The target is a conserved protein from Caloramator, or possibly one domain of it. Its binding site lies mostly along two helices, where a strip of leucines and isoleucines runs between charged residues.

Target sequence: MEDICKLKEDLERILERIKELYSMEFLTLCPLGKEHYKNMIIDSIDQAYLKLEETLNILRQNEGKRELKEFTLEELANFDGRNGKPAYVAVNGTVYDVTLIASWGGGSHFGVLAGKDVTEEYNKCHENENKLSKLEVVGKLKGSNL

The starting binder is a 66-residue minibinder that lays its second and third helices against this strip.

Starting sequence: SPSVDDAVDRFEDALKGRPNMIAMFDVVLELSDRASRGDSPEDVAKLIEVIEALLERLRFVRRARR

Predicted complex (target, then binder):
């Protein structure tokens, strides 16, 4: 968040300068003066490029390190796929969104209900399969490390 | 008031035909303001996408000057 605020502040200054330089370039009749302002605009764009690149690198690193939401079993039970609620399941301590998976229609999958830890059921039916890699992760189950 | 989708549409229009550096920077500023106010992963992800597109355009323009 602070990195985004700093980006905003720095870009506001650079953009204001670029707008001013475009005005000066337009109003200047001398070809050498026009070229001077064009070079200053290029320099300001280069400054913006460097700031954007620096900030992008930081944002990408933070996106990969963002902590997942922790769910209790009680919180997870609220996401049972009924009454317009999303359908979530926990497998091996990870909470997945299964709302749009057709086999979970109505909040159940072959007798297994959404809103629950279904690790045992999953492991019985999907041994040696990685079906979870295509699901959206929405969090982790609190205390799953224990 | 403009939505995130409206801001993205303006940015894509600025990329398509005529490079408008001011319009592209304005969209980045708008998305930065939105992302800084909330803790929404979607807003940050969209800002990242727009910054990536702007950087690619700026690299192309910088090379073309030579």
């Amino acid at each position: 968040m602070e990195d985004i605020c700093k980006l905003k502040e720095d870009l506001e200054r650079i953009l204001e300068r670029i707008k001013e330089l475009y005005s000066m370039e337009f109003l200047t009749l001398c070809p050498l003066g026009k070229e001077h302002y064009k070079n200053m605009i290029i320099d300001s764009i280069d400054q913006a490029y460097l700031k954007l690149e620096e900030t992008l690198n930081i944002l990408r690193q933070n996106e990969g390190k963002r902590e997942l939401k922790e769910f209790t079993l009680e919180e997870l039970a609220n996401f049972d796929g009924r009454n317009g609620k999303p359908a979530y399941v926990a497998v091996n301590g990870t909470v997945y969104d299964v709302t749009l998976i057709a086999s979970w229609g109505g909040g159940s999958h072959f007798g297994v209900l959404a809103g629950k830890d279904v690790t045992e059921e999953y492991n019985k039916c999907h041994e040696n399969e990685n079906k979870l890699s295509k699901l959206e992760v929405v969090g982790k189950l609190k205390g799953s490390n224990l | 008031s403009p939505s995130v989708d409206d801001a993205v549409d303006r940015f894509e229009d600025a990329l398509k035909g005529r490079p408008n550096m001011i319009a592209m920077f304005d969209v980045v500023l708008e998305l930065s303001d939105r992302a800084s106010r909330g803790d929404s992963p979607e807003d940050v992800a969209k800002l990242i996408e727009v910054i990536e597109a702007l950087l690619e355009r700026l690299r192309f323009v910088r090379r073309a000057r030579r």

All structures and binding effects described here come from computation, not from experiment. Each design adds one mutation to the parent, meaning the best design so far, and only a predicted improvement is carried forward.

## Design 1: Leu55Met

What does Leu55Met do in the binder's third helix? It is predicted to boost binding, and this design becomes the parent. Leucine rests against the target's Tyr49, Leu52 and Glu53. Methionine keeps these partners and also reaches Leu56. Its longer, flexible chain may fit well enough to outweigh losses elsewhere, including the salt bridge from binder Arg65 to target Asp46.

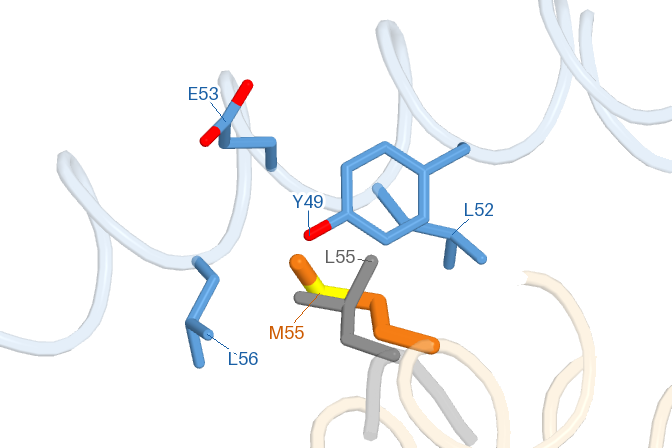
Leu55Met, with the old side chain in gray, the new one in orange, and target Tyr49, Leu52, Glu53 and Leu56 in blue. The close-ups each come from a single predicted structure, whose polar contacts are dashed; a bond that most other predictions lack is treated as absent in the text.

## Design 2: Arg65Leu

How does Arg65Leu fare at the end of that helix? A boost in binding is predicted, so Leu65 joins Met55 in the parent. The arginine only grazes target Lys38, whereas leucine settles against target Ile41 and Ile42, a nonpolar patch that probably suits it better. Binder Val61 also gains target Ile45, although Met55 lets go of target Leu56.

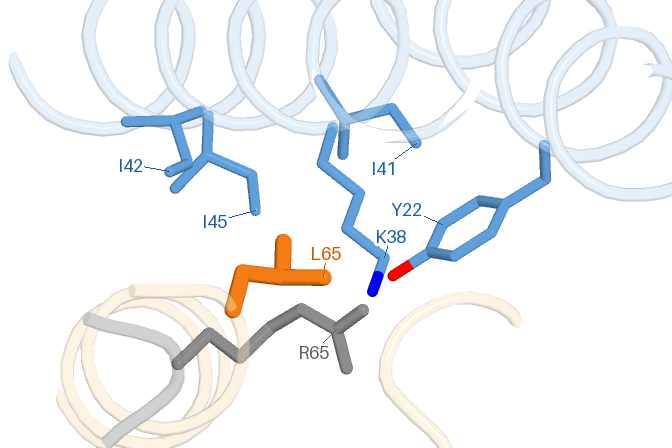
Arg65Leu with target Tyr22, Lys38, Ile41, Ile42 and Ile45.

## Design 3: Phe25Ile

What follows from Phe25Ile in the second helix? The mutation is predicted to diminish binding. Phenylalanine spans both target helices, touching Leu15 and Ile18 on one and Ala48 on the other. Isoleucine trades Ala48 for Lys19, which suggests that it is too short to bridge them. A new salt bridge from binder Asp26 to target Lys19 does not appear to compensate.

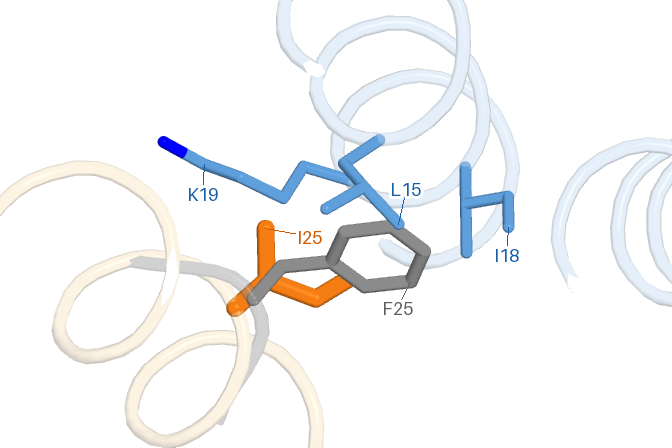
Phe25Ile near target Leu15, Ile18 and Lys19, with the old binder laid onto the new pose.

## Design 4: Ser32Met

Does Ser32Met, further along the second helix, make a difference? Predicted binding stays about the same. Serine skims the target's Ile4, Leu7 and Lys8, while methionine packs against them and adds Leu11 and Thr55. Other contacts disappear, including binder Leu47 with target Ile4, so the gains and losses may cancel.

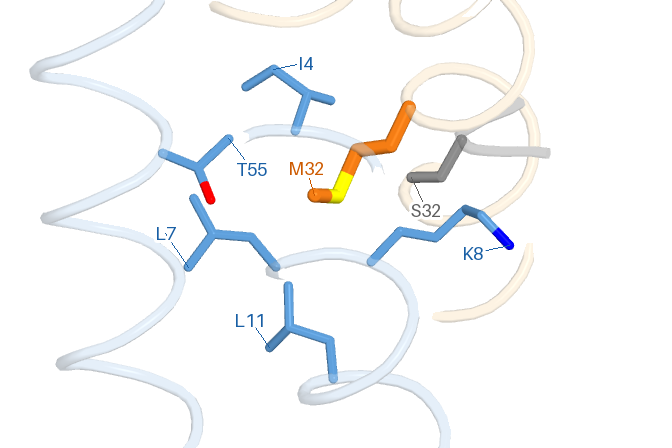
Ser32Met among target Ile4, Leu7, Lys8, Leu11 and Thr55.

## Design 5: Pro41Ala

What happens with Pro41Ala, early in the third helix? Little change in binding is expected. Proline leans on the target's Arg66, and alanine has no lasting target contact, so this peripheral interaction seems dispensable.

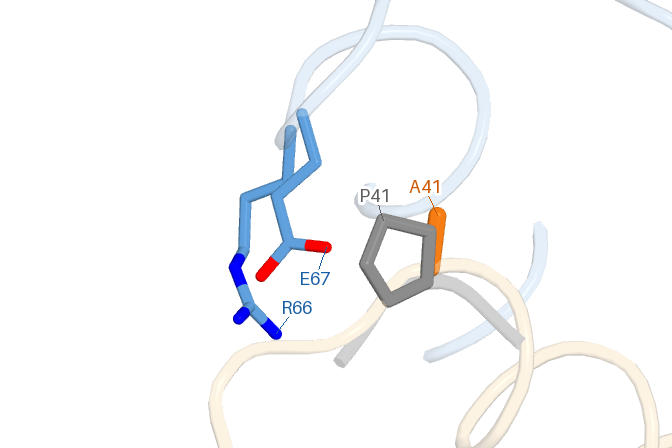
Pro41Ala beside target Arg66 and Glu67.

## Design 6: Arg66Asp

Does Arg66Asp, a charge reversal at the binder's last residue, matter? It is predicted to leave binding much as it is. Either side chain only brushes target Ile42, and neither has a charged partner on the target, which may explain the indifference.

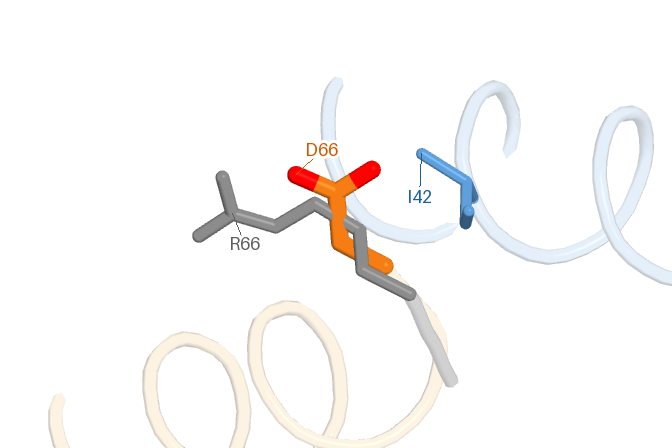
The binder's Arg66Asp next to target Ile42.

## Design 7: Val44Ala

How does the third helix take Val44Ala? The prediction is diminished binding. Both residues make only glancing contact with target Leu59 and Arg66, so the local contacts do not explain it. The effect may be indirect, since binder Asp33 loses its salt bridge to target Lys8 and binder Leu47 leaves target Ile4.

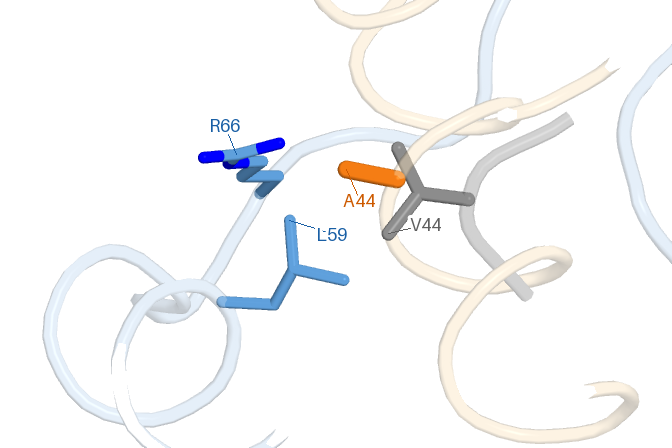
Val44Ala near target Leu59 and Arg66, with the old binder superimposed on the new pose.

## Design 8: Ile51Phe

What comes of Ile51Phe, midway along the third helix? It is predicted to diminish binding. Isoleucine sits on target Leu52 and Leu56, and the ring adds Leu7 and Thr55. However, binder Leu47 parts from target Leu59, and binder Glu52 from target Leu56. The bulky ring may gain its contacts at its neighbours' expense.

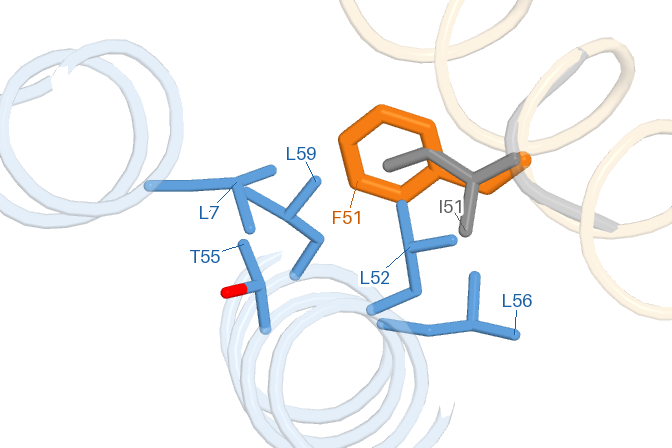
Ile51Phe with target Leu7, Leu52, Thr55, Leu56 and Leu59.

## Design 9: Leu58Ala

And Leu58Ala, two turns further on? Binding is predicted to diminish sharply. Leucine nestles among target Ile45, Ala48 and Tyr49, but alanine reaches only Tyr49. The binder's nearby Arg59, Val61 and Arg62 lose packing too, suggesting that Leu58 anchors this stretch of helix.

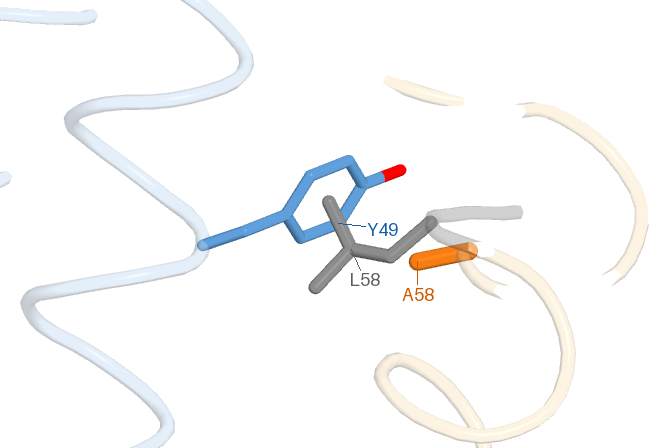
Leu58Ala by target Tyr49, with the old binder overlaid on the new pose.

## Design 10: Pro41Met

What does Pro41Met bring to the start of the third helix? Computed binding is essentially unchanged. Methionine takes over proline's contact with target Arg66 and finds no further partner for its longer chain.

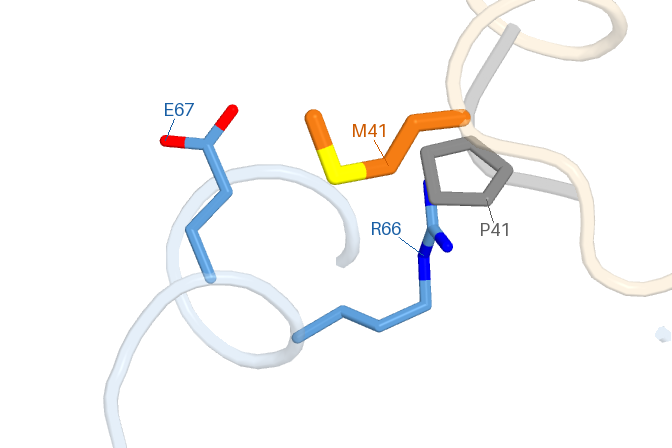
Pro41Met alongside target Arg66 and Glu67.

## Design 11: Leu47Phe

How does Leu47Phe play out in the third helix? Diminished binding is predicted. Leucine touches both target Ile4 and Leu59, whereas phenylalanine keeps only Leu59. Both side chains are hydrophobic, so the likely problem is shape, with a flat ring fitting less well between the target's helices.

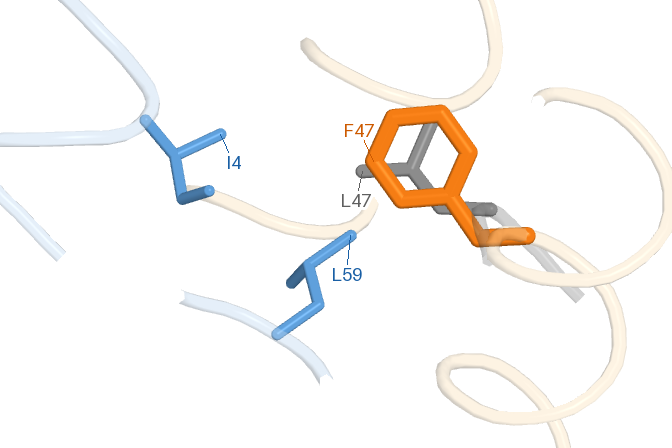
Leu47Phe with target Ile4 and Leu59.

## Design 12: Ser32Asn

What is the effect of Ser32Asn in the second helix? This mutation is predicted to diminish binding. Asparagine keeps serine's faint contact with target Ile4 and Lys8 but not Leu7, and binder Leu47 loses target Ile4. Methionine causes that loss too, but asparagine offers no new packing in return, which may account for the difference.

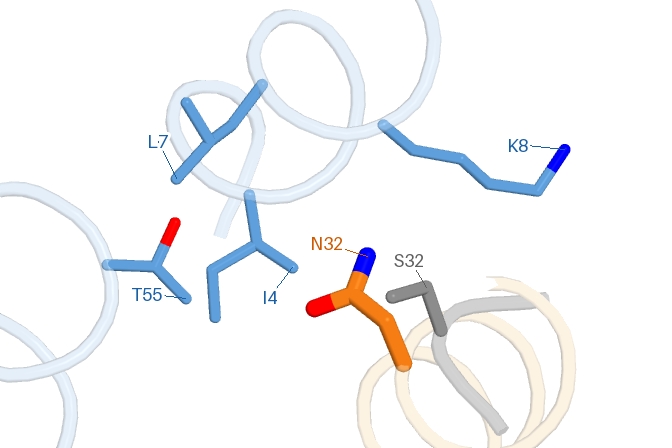
Ser32Asn near target Ile4, Leu7, Lys8 and Thr55.

## Design 13: Ile48Lys

What if Ile48Lys puts a charge into the third helix? Modelled binding holds roughly level. Lysine's hydrocarbon stem preserves isoleucine's packing against target Leu56 and Leu59, and its tip forms a salt bridge with target Glu63. That gain may be offset as binder Leu47 slips off target Leu59.

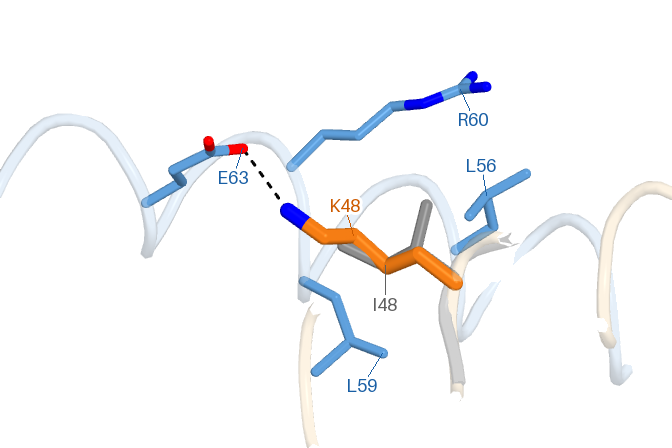
Ile48Lys with target Leu56, Leu59, Arg60 and Glu63.

## Design 14: Arg62Gly

Where does Arg62Gly, late in the third helix, leave binding? It is predicted to stay close to the parent's. Arginine lies against target Ile42 and forms a salt bridge with Asp46, while glycine scarcely reaches Ile42 and Ile45. The bridge may be worth little, as is common where water competes for charges.

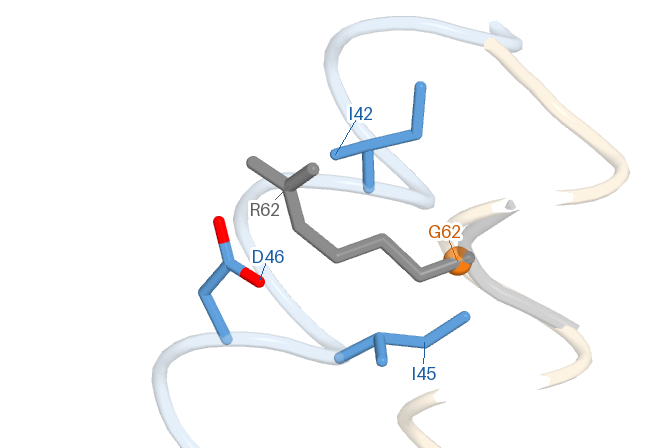
Arg62Gly beside target Ile42, Ile45 and Asp46.

## Design 15: Ile48Thr

How does Ile48Thr compare with the parent? It is predicted to diminish binding. Threonine keeps target Leu56 but loses Leu59. Since isoleucine and lysine each reach both, this third-helix position seems to need enough hydrocarbon to cover the pair.

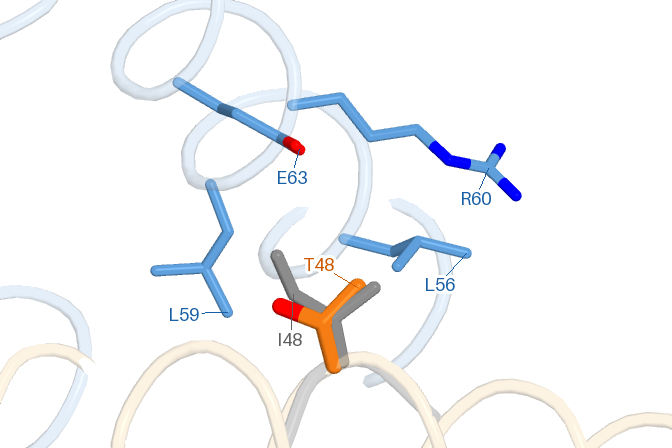
Ile48Thr near target Leu56, Leu59, Arg60 and Glu63.

## Design 16: Leu47Ala

What about Leu47Ala next door? It is predicted to diminish binding greatly. Alanine gives up leucine's contact with target Ile4 and hardly reaches Leu59. Further along, binder Leu58 loses target Ala48 and Tyr49. Together with the phenylalanine result, this suggests that leucine's size and shape help seat the whole helix.

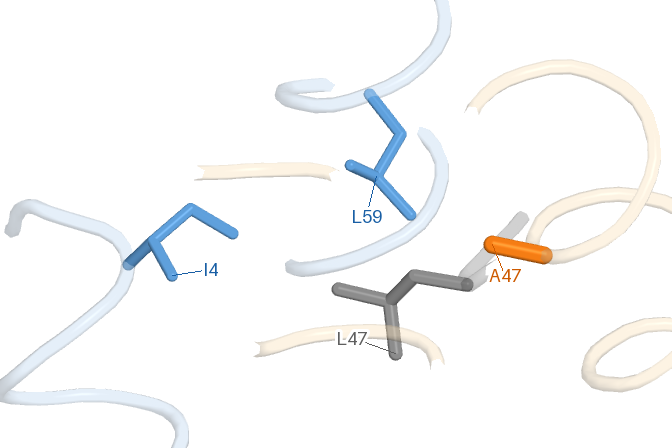
Leu47Ala with target Ile4 and Leu59.

## Design 17: Glu52Arg

Does reversing a third-helix charge with Glu52Arg alter binding? No appreciable change is predicted. Glutamate's salt bridge to target Arg60 gives way to two positive charges close together, yet packing against target Leu56 persists. The charge pairing apparently contributes little.

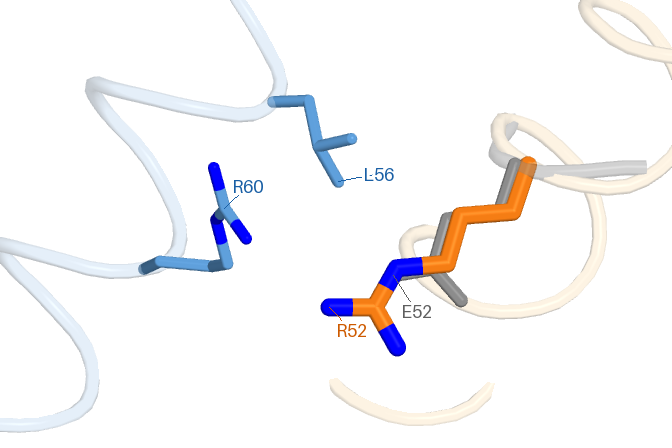
Glu52Arg beside target Leu56 and Arg60.

## Design 18: Pro41Tyr

What does Pro41Tyr do at the head of the third helix? Binding is expected to remain similar. Tyrosine only grazes target Arg66, where proline packs against it. As with alanine and methionine, the side chain here seems to matter little.

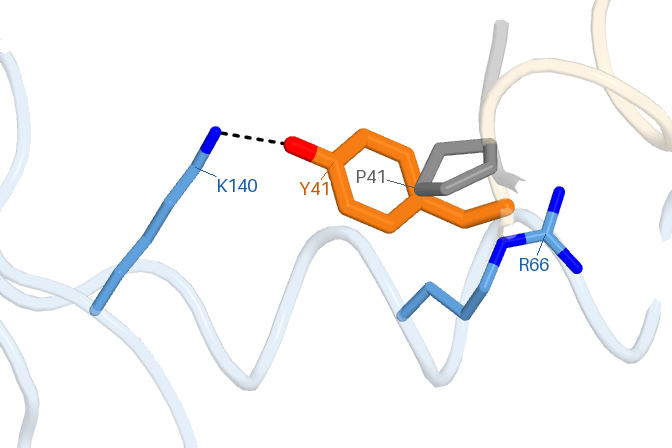
Pro41Tyr near target Arg66 and Lys140.

## Design 19: Arg10Lys

How does Arg10Lys fare in the first helix? Predicted binding is about the same. The positive charge is preserved, and neither residue makes steady contact with the target.

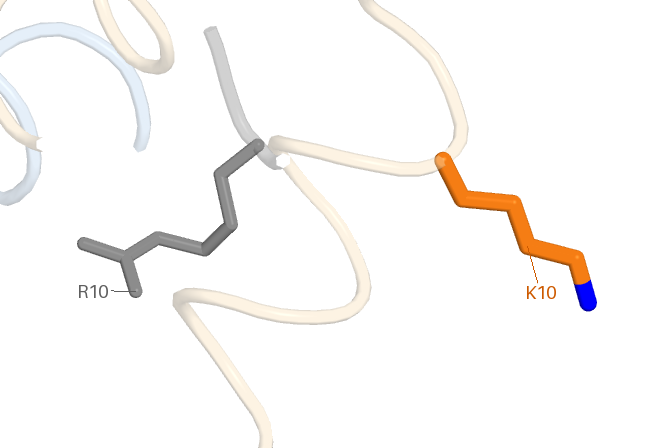
Arg10Lys, with the old binder laid onto the new pose and no target residue close enough to draw.

## What the target favors

The best design is Design 2, which carries Leu55Met and Arg65Leu. It is predicted to bind far better than the starting binder, and its interface is modelled with confidence.

Final sequence: SPSVDDAVDRFEDALKGRPNMIAMFDVVLELSDRASRGDSPEDVAKLIEVIEALMERLRFVRRALR

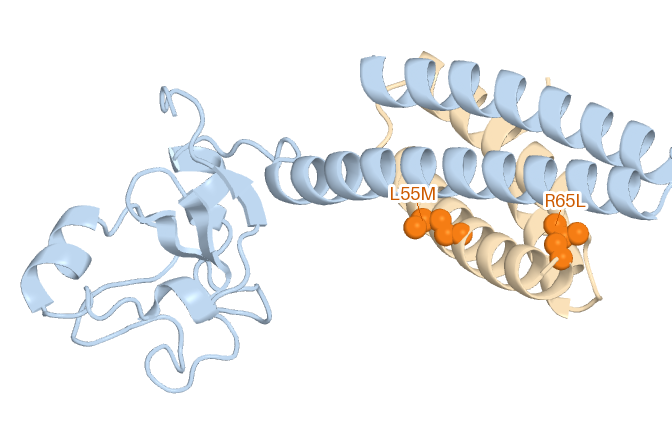
The final complex, with the target in pale blue, the binder in pale orange, and binder Met55 and Leu65 as orange spheres.

The predictions favor well-fitted hydrophobic side chains along the target's nonpolar strip. The binder's clearest anchors are Leu47, against target Ile4 and Leu59, and Leu58, against target Ile45, Ala48 and Tyr49. Methionine is preferred at binder position 55, and leucine at 65, facing target Ile41 and Ile42. In the binder, the predictions also favor keeping the ring of Phe25, the compact Ile51 and Val44, and a chain at 48 long enough to cover target Leu56 and Leu59.

Binder positions 10, 41, 52, 62 and 66 tolerate the mutations tried, even where a salt bridge is lost. The predictions argue against shortening the hydrophobic residues, especially the anchoring leucines, against phenylalanine at 47 or 51, and against asparagine at 32.